# Mutating a nanobody against a clostridial carboxymuconolactone decarboxylase-like protein

Target, a carboxymuconolactone decarboxylase-like domain-containing protein from Clostridia: MDFKEMMENFKKENGEIPKPLELLGQLDESLVVNHMTDMMFTYSKEAIPQKYKVLIALSAAIALGSQPCILNYTMRAKMAGASVQEIMEAFAIAKFSKAGTTLSSSLPALEWLVNNK

Starting nanobody (numbered sequentially, without an antibody scheme): QVQLQESGGGLVQAGGSLRLSCAASGTISRFDDVGWYRQAPGKERELVASIVSGDSTYYADSVKGRFTISRDNAKNTVYLQMNSLKPEDTAVYYCAVLKWYGLDDYPAKLYWGQGTQVTVSS

A model of the two together, with the target as the first chain:
Amino acid sequence: MDFKEMMENFKKENGEIPKPLELLGQLDESLVVNHMTDMMFTYSKEAIPQKYKVLIALSAAIALGSQPCILNYTMRAKMAGASVQEIMEAFAIAKFSKAGTTLSSSLPALEWLVNNK
Amino acid sequence: QVQLQESGGGLVQAGGSLRLSCAASGTISRFDDVGWYRQAPGKERELVASIVSGDSTYYADSVKGRFTISRDNAKNTVYLQMNSLKPEDTAVYYCAVLKWYGLDDYPAKLYWGQGTQVTVSS
């Protein structure tokens, strides 16, 4: 799909173009097309069923702290057939992974404290 | 902005078939997720079938092998072919479209149709 077709579709569906695509497209149309092509490539991979691919993306979004991504992936996981229980497990894994990095990232401060009582 | 209109419901005998259609007033992008939900009296709405990420399908265990979801992008229409219908398939069937624009960091929006009644007599 080229940039013109992509923008025509967004306009028909919404009466407007999503702001991130509009602004990036005014600066570099090829970055918009390349991003959307990469998205299609990413979701075309078959080793992981789409439900779990979206749950992996959800966990990554939680760890990165992106609220729009978290909501987006949650809704898409539901549409792909994920249960509430499966989604909450993805949340729990991401939450614990983030907690673990809090410990390791604090290590220099903990060492300093031990050595500077 | 997207309006969804279901059709094709009705009364059918067990073992029969129905084809539900969902016409969209706006364009449904190949990136948008489409699905059919159903709600029986006194029960929660449940996802029956969906097409996600362009071409990946999901079916609830209760309908697998009997129902087929499809879409016609040229007509902005989503279909549900229901074969070998059982009385437990009796429900209001709702078309749903989740528009996420191919953007994972942009707010997705879920649109619903008004529903169409399917009644399967024994």

All structures here are predicted, and the binding outcomes are computed from them rather than measured.

## 1. L98Y

Nanobody L98, in CDR3, packs against target M75, R76 and M79. Tyrosine here is predicted to weaken binding, so leucine stays. Y98 gains a hydrogen bond to the backbone of target N72 but loses M79. The polar ring may fit this methionine-rich patch less well than a compact aliphatic side chain.

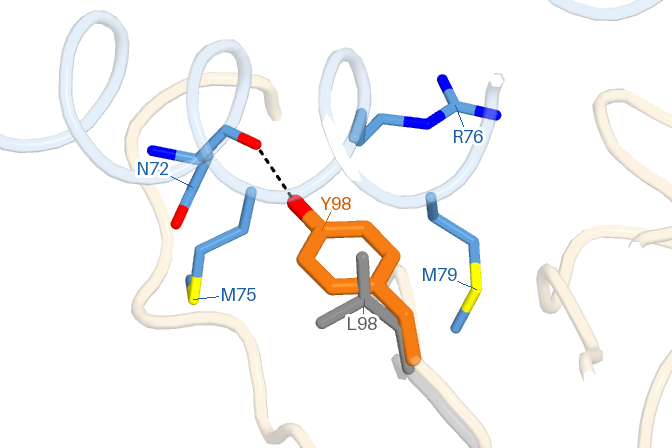
L98Y near target N72, M75, R76 and M79, with the old side chain gray, the new one orange and target residues blue. Only one of the repeated predictions is pictured each time, with dashes for its possible hydrogen bonds; only those that persist from model to model count as bonds in the text.

## 2. L103F

L103, also in CDR3, rests on target P18 and L21, and its backbone hydrogen-bonds to target N72. The mutant scores about level with the start and is not kept. F103 packs on target P20, L21 and H35, while neighboring D104 picks up a backbone bond to N72. This looks like an even trade of hydrophobic contacts.

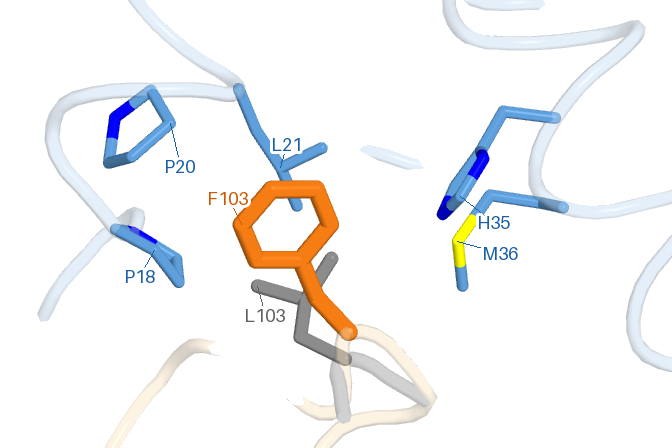
L103F beside target P18, P20, L21, H35 and M36.

## 3. I28V/D33P/Y58G/L98F

In CDR1, I28 grazes target E13 and D33 packs on target M79. Y58 in CDR2 covers target A80 and G81, and L98 meets the M75/R76/M79 patch. The mutant scores far below the start and is dropped. No reliable pose emerges, so contacts cannot explain this, though removing the Y58 ring and constraining CDR1 with proline could both cost something.

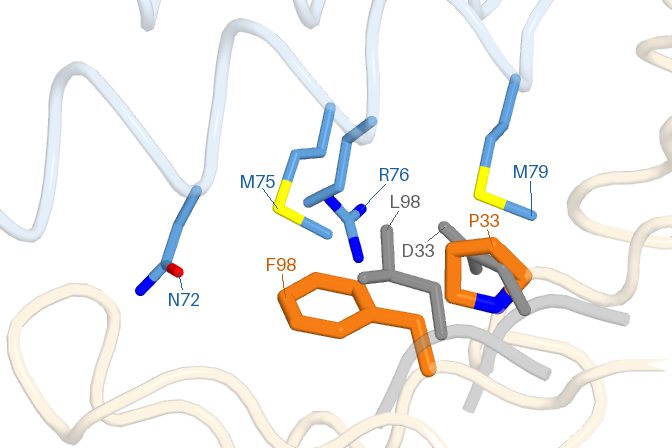
L98F and D33P, with target N72, M75, R76 and M79.

## 4. G35E/L98G/L103Y/L110F

G35 in CDR1 and L110 in CDR3 both skim target M79. L98 packs on that methionine, and L103 on target P18 and L21. These mutations are expected to reduce affinity sharply, and are discarded. The complex cannot be modelled confidently. Stripping the side chain from 98 while adding a charge near M79 plausibly spoils a hydrophobic patch.

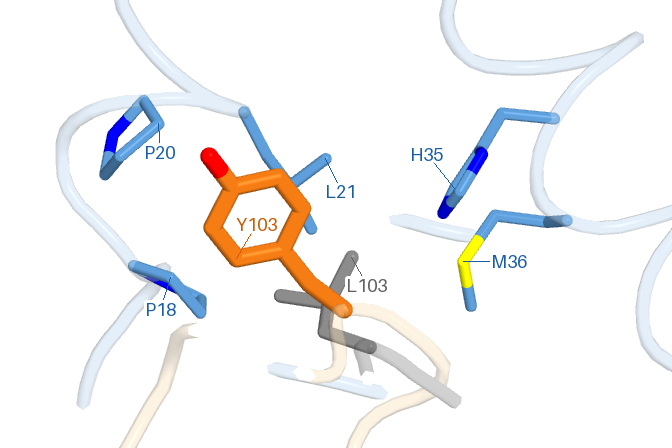
L103Y with target P18, P20, L21, H35 and M36.

## 5. S50D

S50 in CDR2 packs on target M79 and hydrogen-bonds to its backbone. With this one mutation, the nanobody is predicted to bind much more weakly, so the start remains the best design so far. There is no trustworthy pose to inspect. A likely cause is that aspartate is costly to bury and cannot donate a hydrogen bond to a backbone carbonyl.

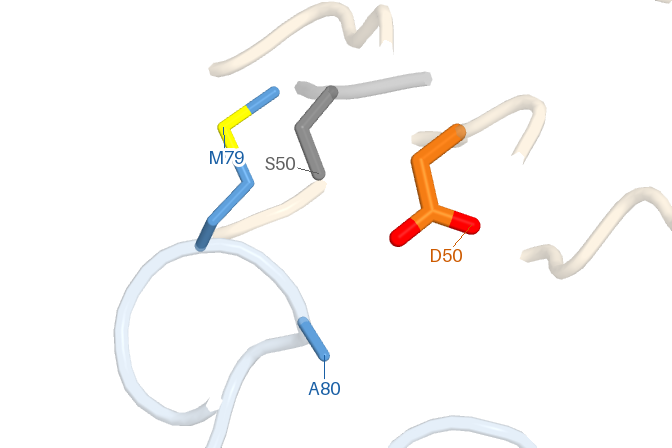
S50D next to target M79 and A80.

## 6. G102S

G102 in CDR3 makes only faint contact with target M36 and M39. Serine is predicted to strengthen binding, making this the best design so far. S102 packs on M39, while nanobody Y101 adds target E16 and the D104 backbone bonds to target N72. A small side chain may fill spare room and steady the loop.

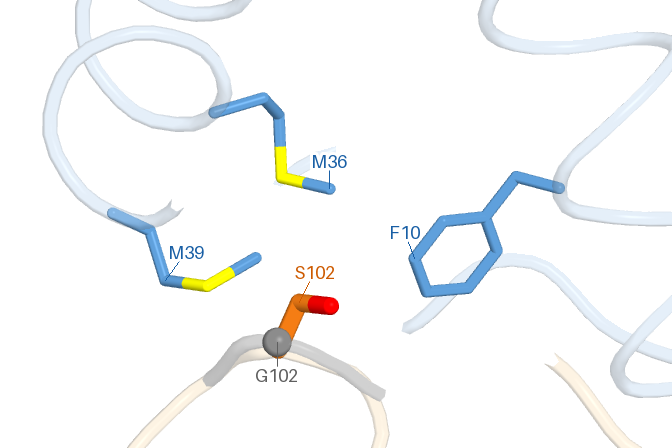
G102S among target F10, M36 and M39.

## 7. D33Y/Y101W/A108S/L110A

D33 packs on target M79, which L110 just brushes. In CDR3, Y101 lies against target F10, N14, E16 and P18, and the A108 backbone bonds to target N72. The mutant scores far below the G102S design, which stays. W101 keeps the same partners, Y33 adds target R76, S108 adds a bond to N72, and A110 has no steady contact. These contacts do not readily explain so large a drop.

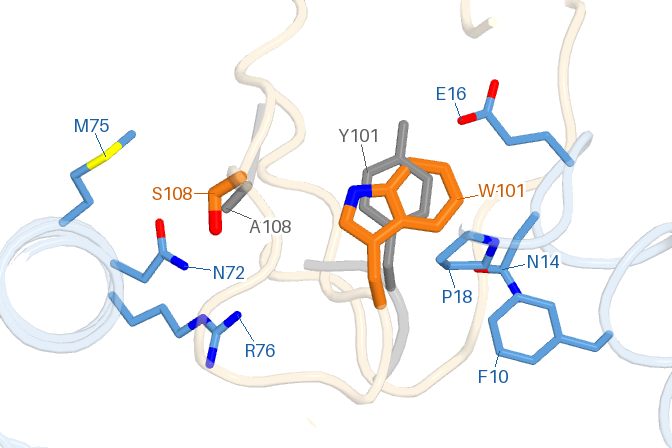
Y101W and A108S with target F10, N14, E16, P18, N72, M75 and R76.

## 8. S50L/S53P/W100L/A108L

In CDR2, S50 bonds to the backbone of target M79, and S53 lightly touches target Y43, Q50 and R76. In CDR3, W100 packs on target M39 and R76, and A108 has its backbone bond to target N72. The combination is expected to enhance affinity, and all four mutations are carried forward.

L50 now packs on target Q50 and A80, and P53 sits loosely near target M39, M40 and Y43. L100 keeps the tryptophan's partners, while L108 retains the backbone bond and adds packing on N72 and target M75. Nanobody D33 leaves M79 for a salt bridge with R76. Better hydrophobic fit may be responsible, but no mutation can be credited individually.

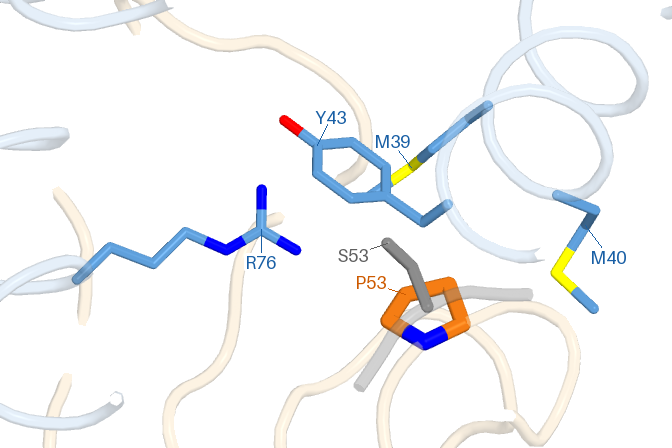
S53P with target M39, M40, Y43 and R76, the old binder laid onto the new pose.

## 9. S29D/L100F/L103R/D104E

S29 in CDR1 hydrogen-bonds to target E13, L100 packs on target M39 and R76, and L103 on target P20. D104 packs on target C69 and bonds to target N72 and Y73. Binding is predicted to weaken greatly, and the mutant is set aside. R103 finds a salt bridge with target E22, but E104 has no lasting contact, D29 loses E13 and F100 loses R76. The new charge pair apparently cannot offset those losses.

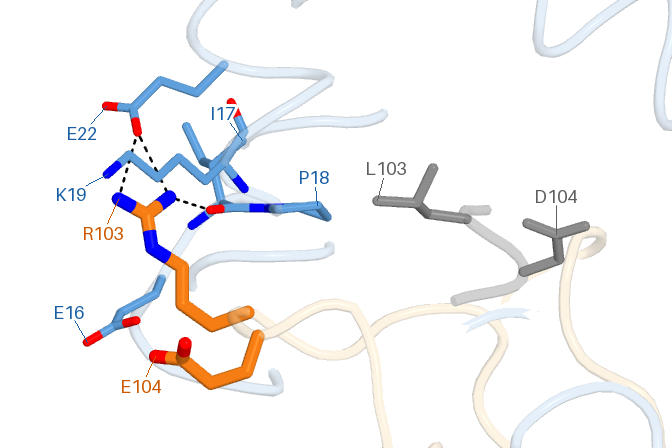
L103R and D104E with target E16, I17, P18, K19 and E22, the old binder laid onto the new pose.

## 10. G54S/Y106R/L108N/L110I

G54 in CDR2 grazes target M40 and S44. In CDR3, Y106 packs on target E16 and P18 and bonds to E16. Both its backbone and that of L108 bond to target N72, while L110 packs on target M79. This mutant scores far below mutant 8 and is not retained. S54 gains a bond to the backbone of target Y43 and I110 adds target M75, but R106 hardly reaches E16. Both backbone bonds to N72 disappear, which may loosen CDR3.

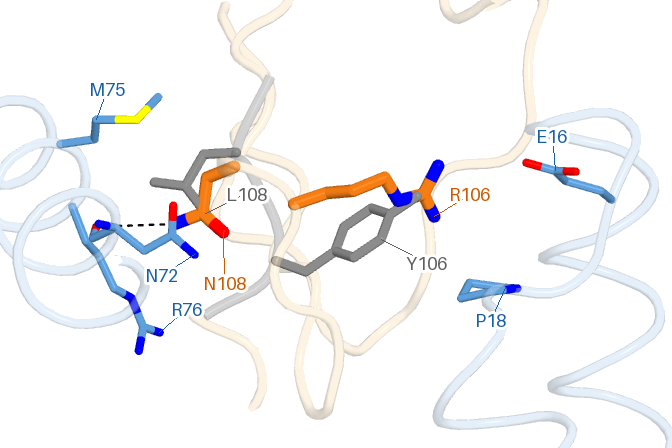
L108N and Y106R with target E16, P18, N72, M75 and R76.

## 11. D32S/L50S/P53S/Y101W

D32 in CDR1 barely reaches target N14, and Y101 packs on target N14 and E16. L50 rests on target Q50 and A80, with P53 loosely near target M39 and Y43. A large loss of affinity is expected, so mutant 8 stays. S50 recovers its bond to target M79, S53 bonds to Q50, and W101 adds target F10 and P18. However, S32 has no stable contact, and nanobody R30 and F31 lose target M40 and M36, respectively. Undoing the CDR2 mutations or enlarging 101 could be responsible.

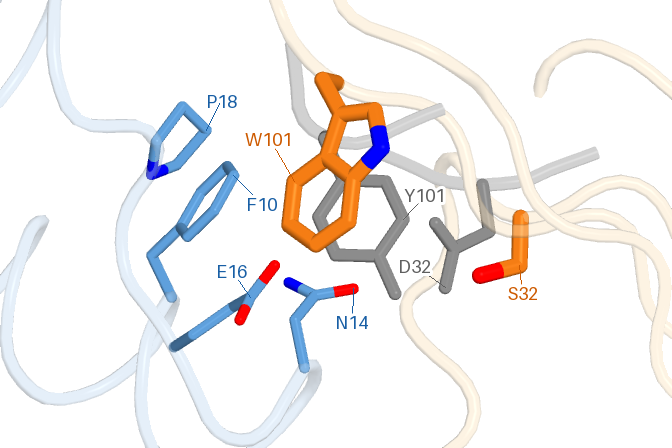
Y101W and D32S with target F10, N14, E16 and P18.

## 12. P53Y/L98F/Y106V/L108F

P53 sits lightly against target M39, M40 and Y43, and L98 packs on target R76 and M79. Y106 and L108 both hold target N72 through their backbones. The mutant is predicted to bind far more weakly and is dropped. Without a dependable pose the cause is uncertain, but three new rings may crowd the interface, and valine cannot make tyrosine's bond to target E16.

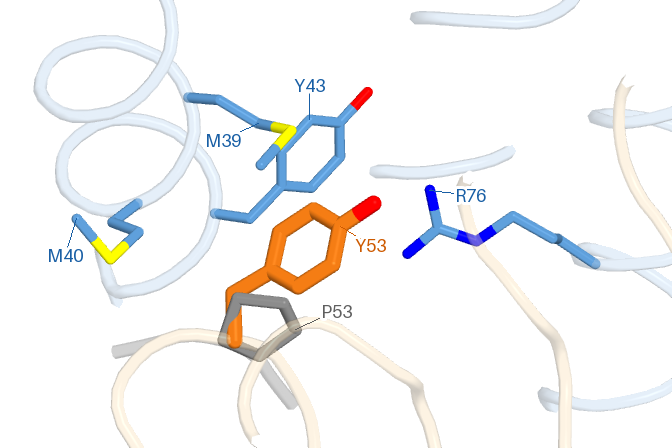
P53Y with target M39, M40, Y43 and R76.

## 13. S29Y/R30S/Y101F/S102G

In CDR1, S29 bonds to target E13 and R30 packs on target M40. Y101 contacts target N14 and E16, while S102 packs on target F10 and bonds through its backbone to target H35. The mutant scores above mutant 8 and becomes the best design so far.

Y29 packs on target M6 and F10 and bonds to target N9, as nanobody T27 now also does. F101 contacts F10, N14 and target P18, S30 only brushes M40, and G102 keeps the H35 bond. Aromatic packing around F10 probably helps, though the mutations are not separated. The serine that helped in mutant 6 seems dispensable in this combination.

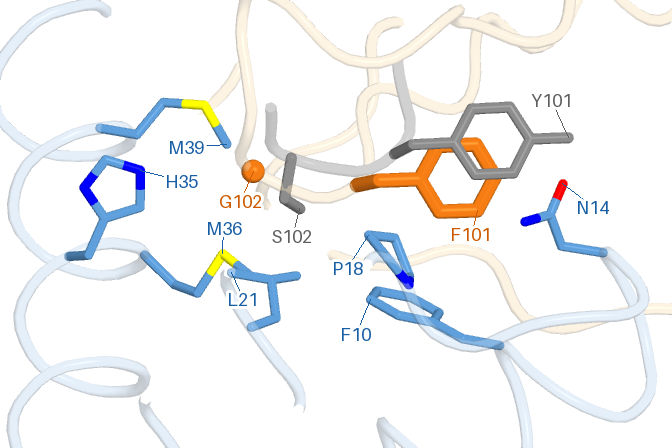
Y101F and S102G with target F10, N14, P18, L21, H35, M36 and M39.

## 14. G26Y/G54L/G102Y/D104M

G26 in CDR1 skims target E13, and G54 skims target M40 and S44. G102 bonds to target H35, and D104 to target N72 and Y73. These mutations are predicted to weaken binding substantially, and none is kept. L54 packs on M40 and S44, and Y102 on target F10, M36, M39 and M40, but Y26 finds no steady partner. M104 loses the Y73 bond, and nanobody Y29 loses target M6. Replacing three glycines may strain the loops despite the extra packing.

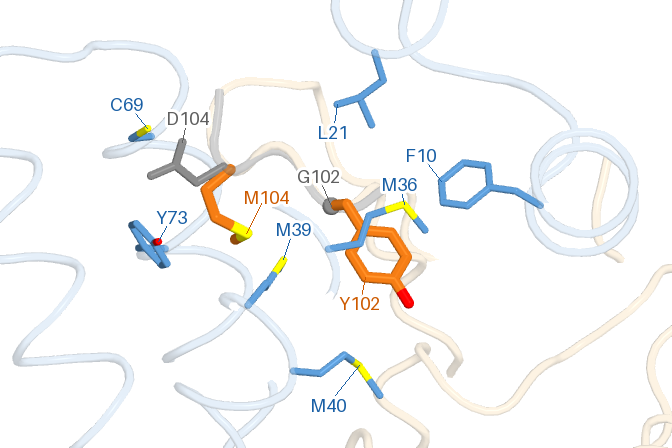
D104M and G102Y with target F10, L21, M36, M39, M40, C69 and Y73.

## 15. T27S/F31Y/L100P/D104E

In CDR1, T27 bonds to target N9 and E13, and F31 nestles among target M1, M6, F10, M36 and M40. L100 packs on target R76, and D104 bonds to target N72 and Y73. The result scores below mutant 13, which stays. S27 loses its hydrogen bonds, Y31 exchanges M6 for target M39, and P100 leaves R76. E104 bonds to target H35 instead of Y73. Several modest losses probably add up.

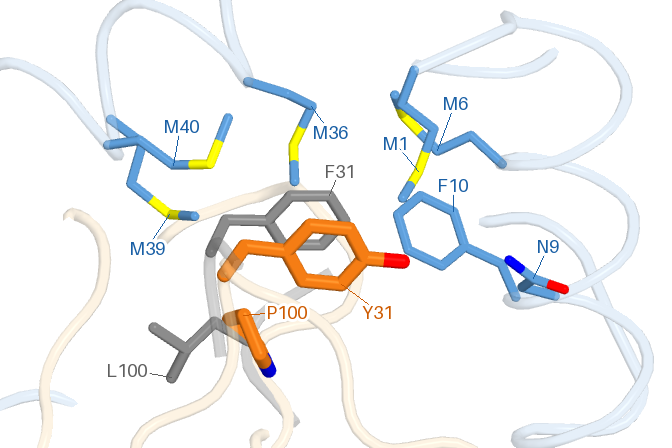
F31Y and L100P with target M1, M6, N9, F10, M36, M39 and M40.

## 16. D33W/G102I/D104T/D105L

D33 forms a salt bridge with target R76, G102 bonds to target H35, and D104 bonds to target N72 and Y73. D105 in CDR3 lightly touches target S66, P68, C69 and N72. Affinity is expected to fall steeply, and the mutant is discarded. No convincing pose is found. Losing the salt bridge and forcing branched side chains into CDR3 are possible causes.

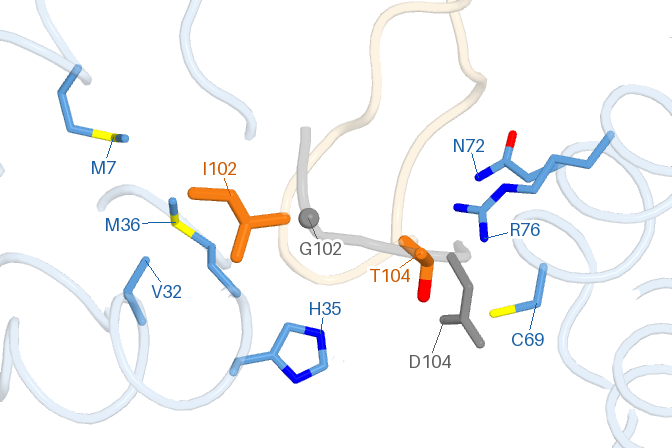
G102I and D104T with target M7, V32, H35, M36, C69, N72 and R76.

## The best design and what the target wants

Mutant 13 is the best overall, carries S29Y/R30S/S50L/S53P/W100L/Y101F/A108L, and is predicted to bind far more tightly than the start: QVQLQESGGGLVQAGGSLRLSCAASGTIYSFDDVGWYRQAPGKERELVALIVPGDSTYYADSVKGRFTISRDNAKNTVYLQMNSLKPEDTAVYYCAVLKLFGLDDYPLKLYWGQGTQVTVSS

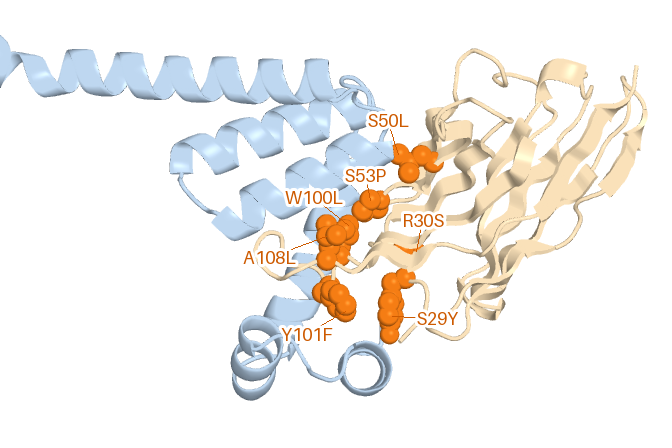
The whole final complex, with the target pale blue, the binder pale orange and side chains that differ from the start as orange spheres.

The predictions favor hydrophobic coverage of the target's methionine-rich helices. Nanobody Y29, F31 and F101 surround target F10, while L98, L108 and L110 cover the M75/R76/M79 patch. In CDR2, L50 meets target Q50 and A80, and P53 meets target M39, M40 and Y43. Leucine and phenylalanine do about equally well at nanobody 103, near target P20 and L21.

They also favor keeping the polar anchors. The backbones of nanobody D104, Y106 and L108 all bond to target N72. The D104 side chain bonds to target Y73, Y106 to target E16, and T27 to target N9 and E13, while D33 pairs with target R76.

The clearest things to avoid in the nanobody are aspartate at 50 and tyrosine at 98, each tested alone. Evidence from combined mutations also suggests keeping glycine or serine at 102, keeping aspartate at 104 and avoiding tryptophan at 101.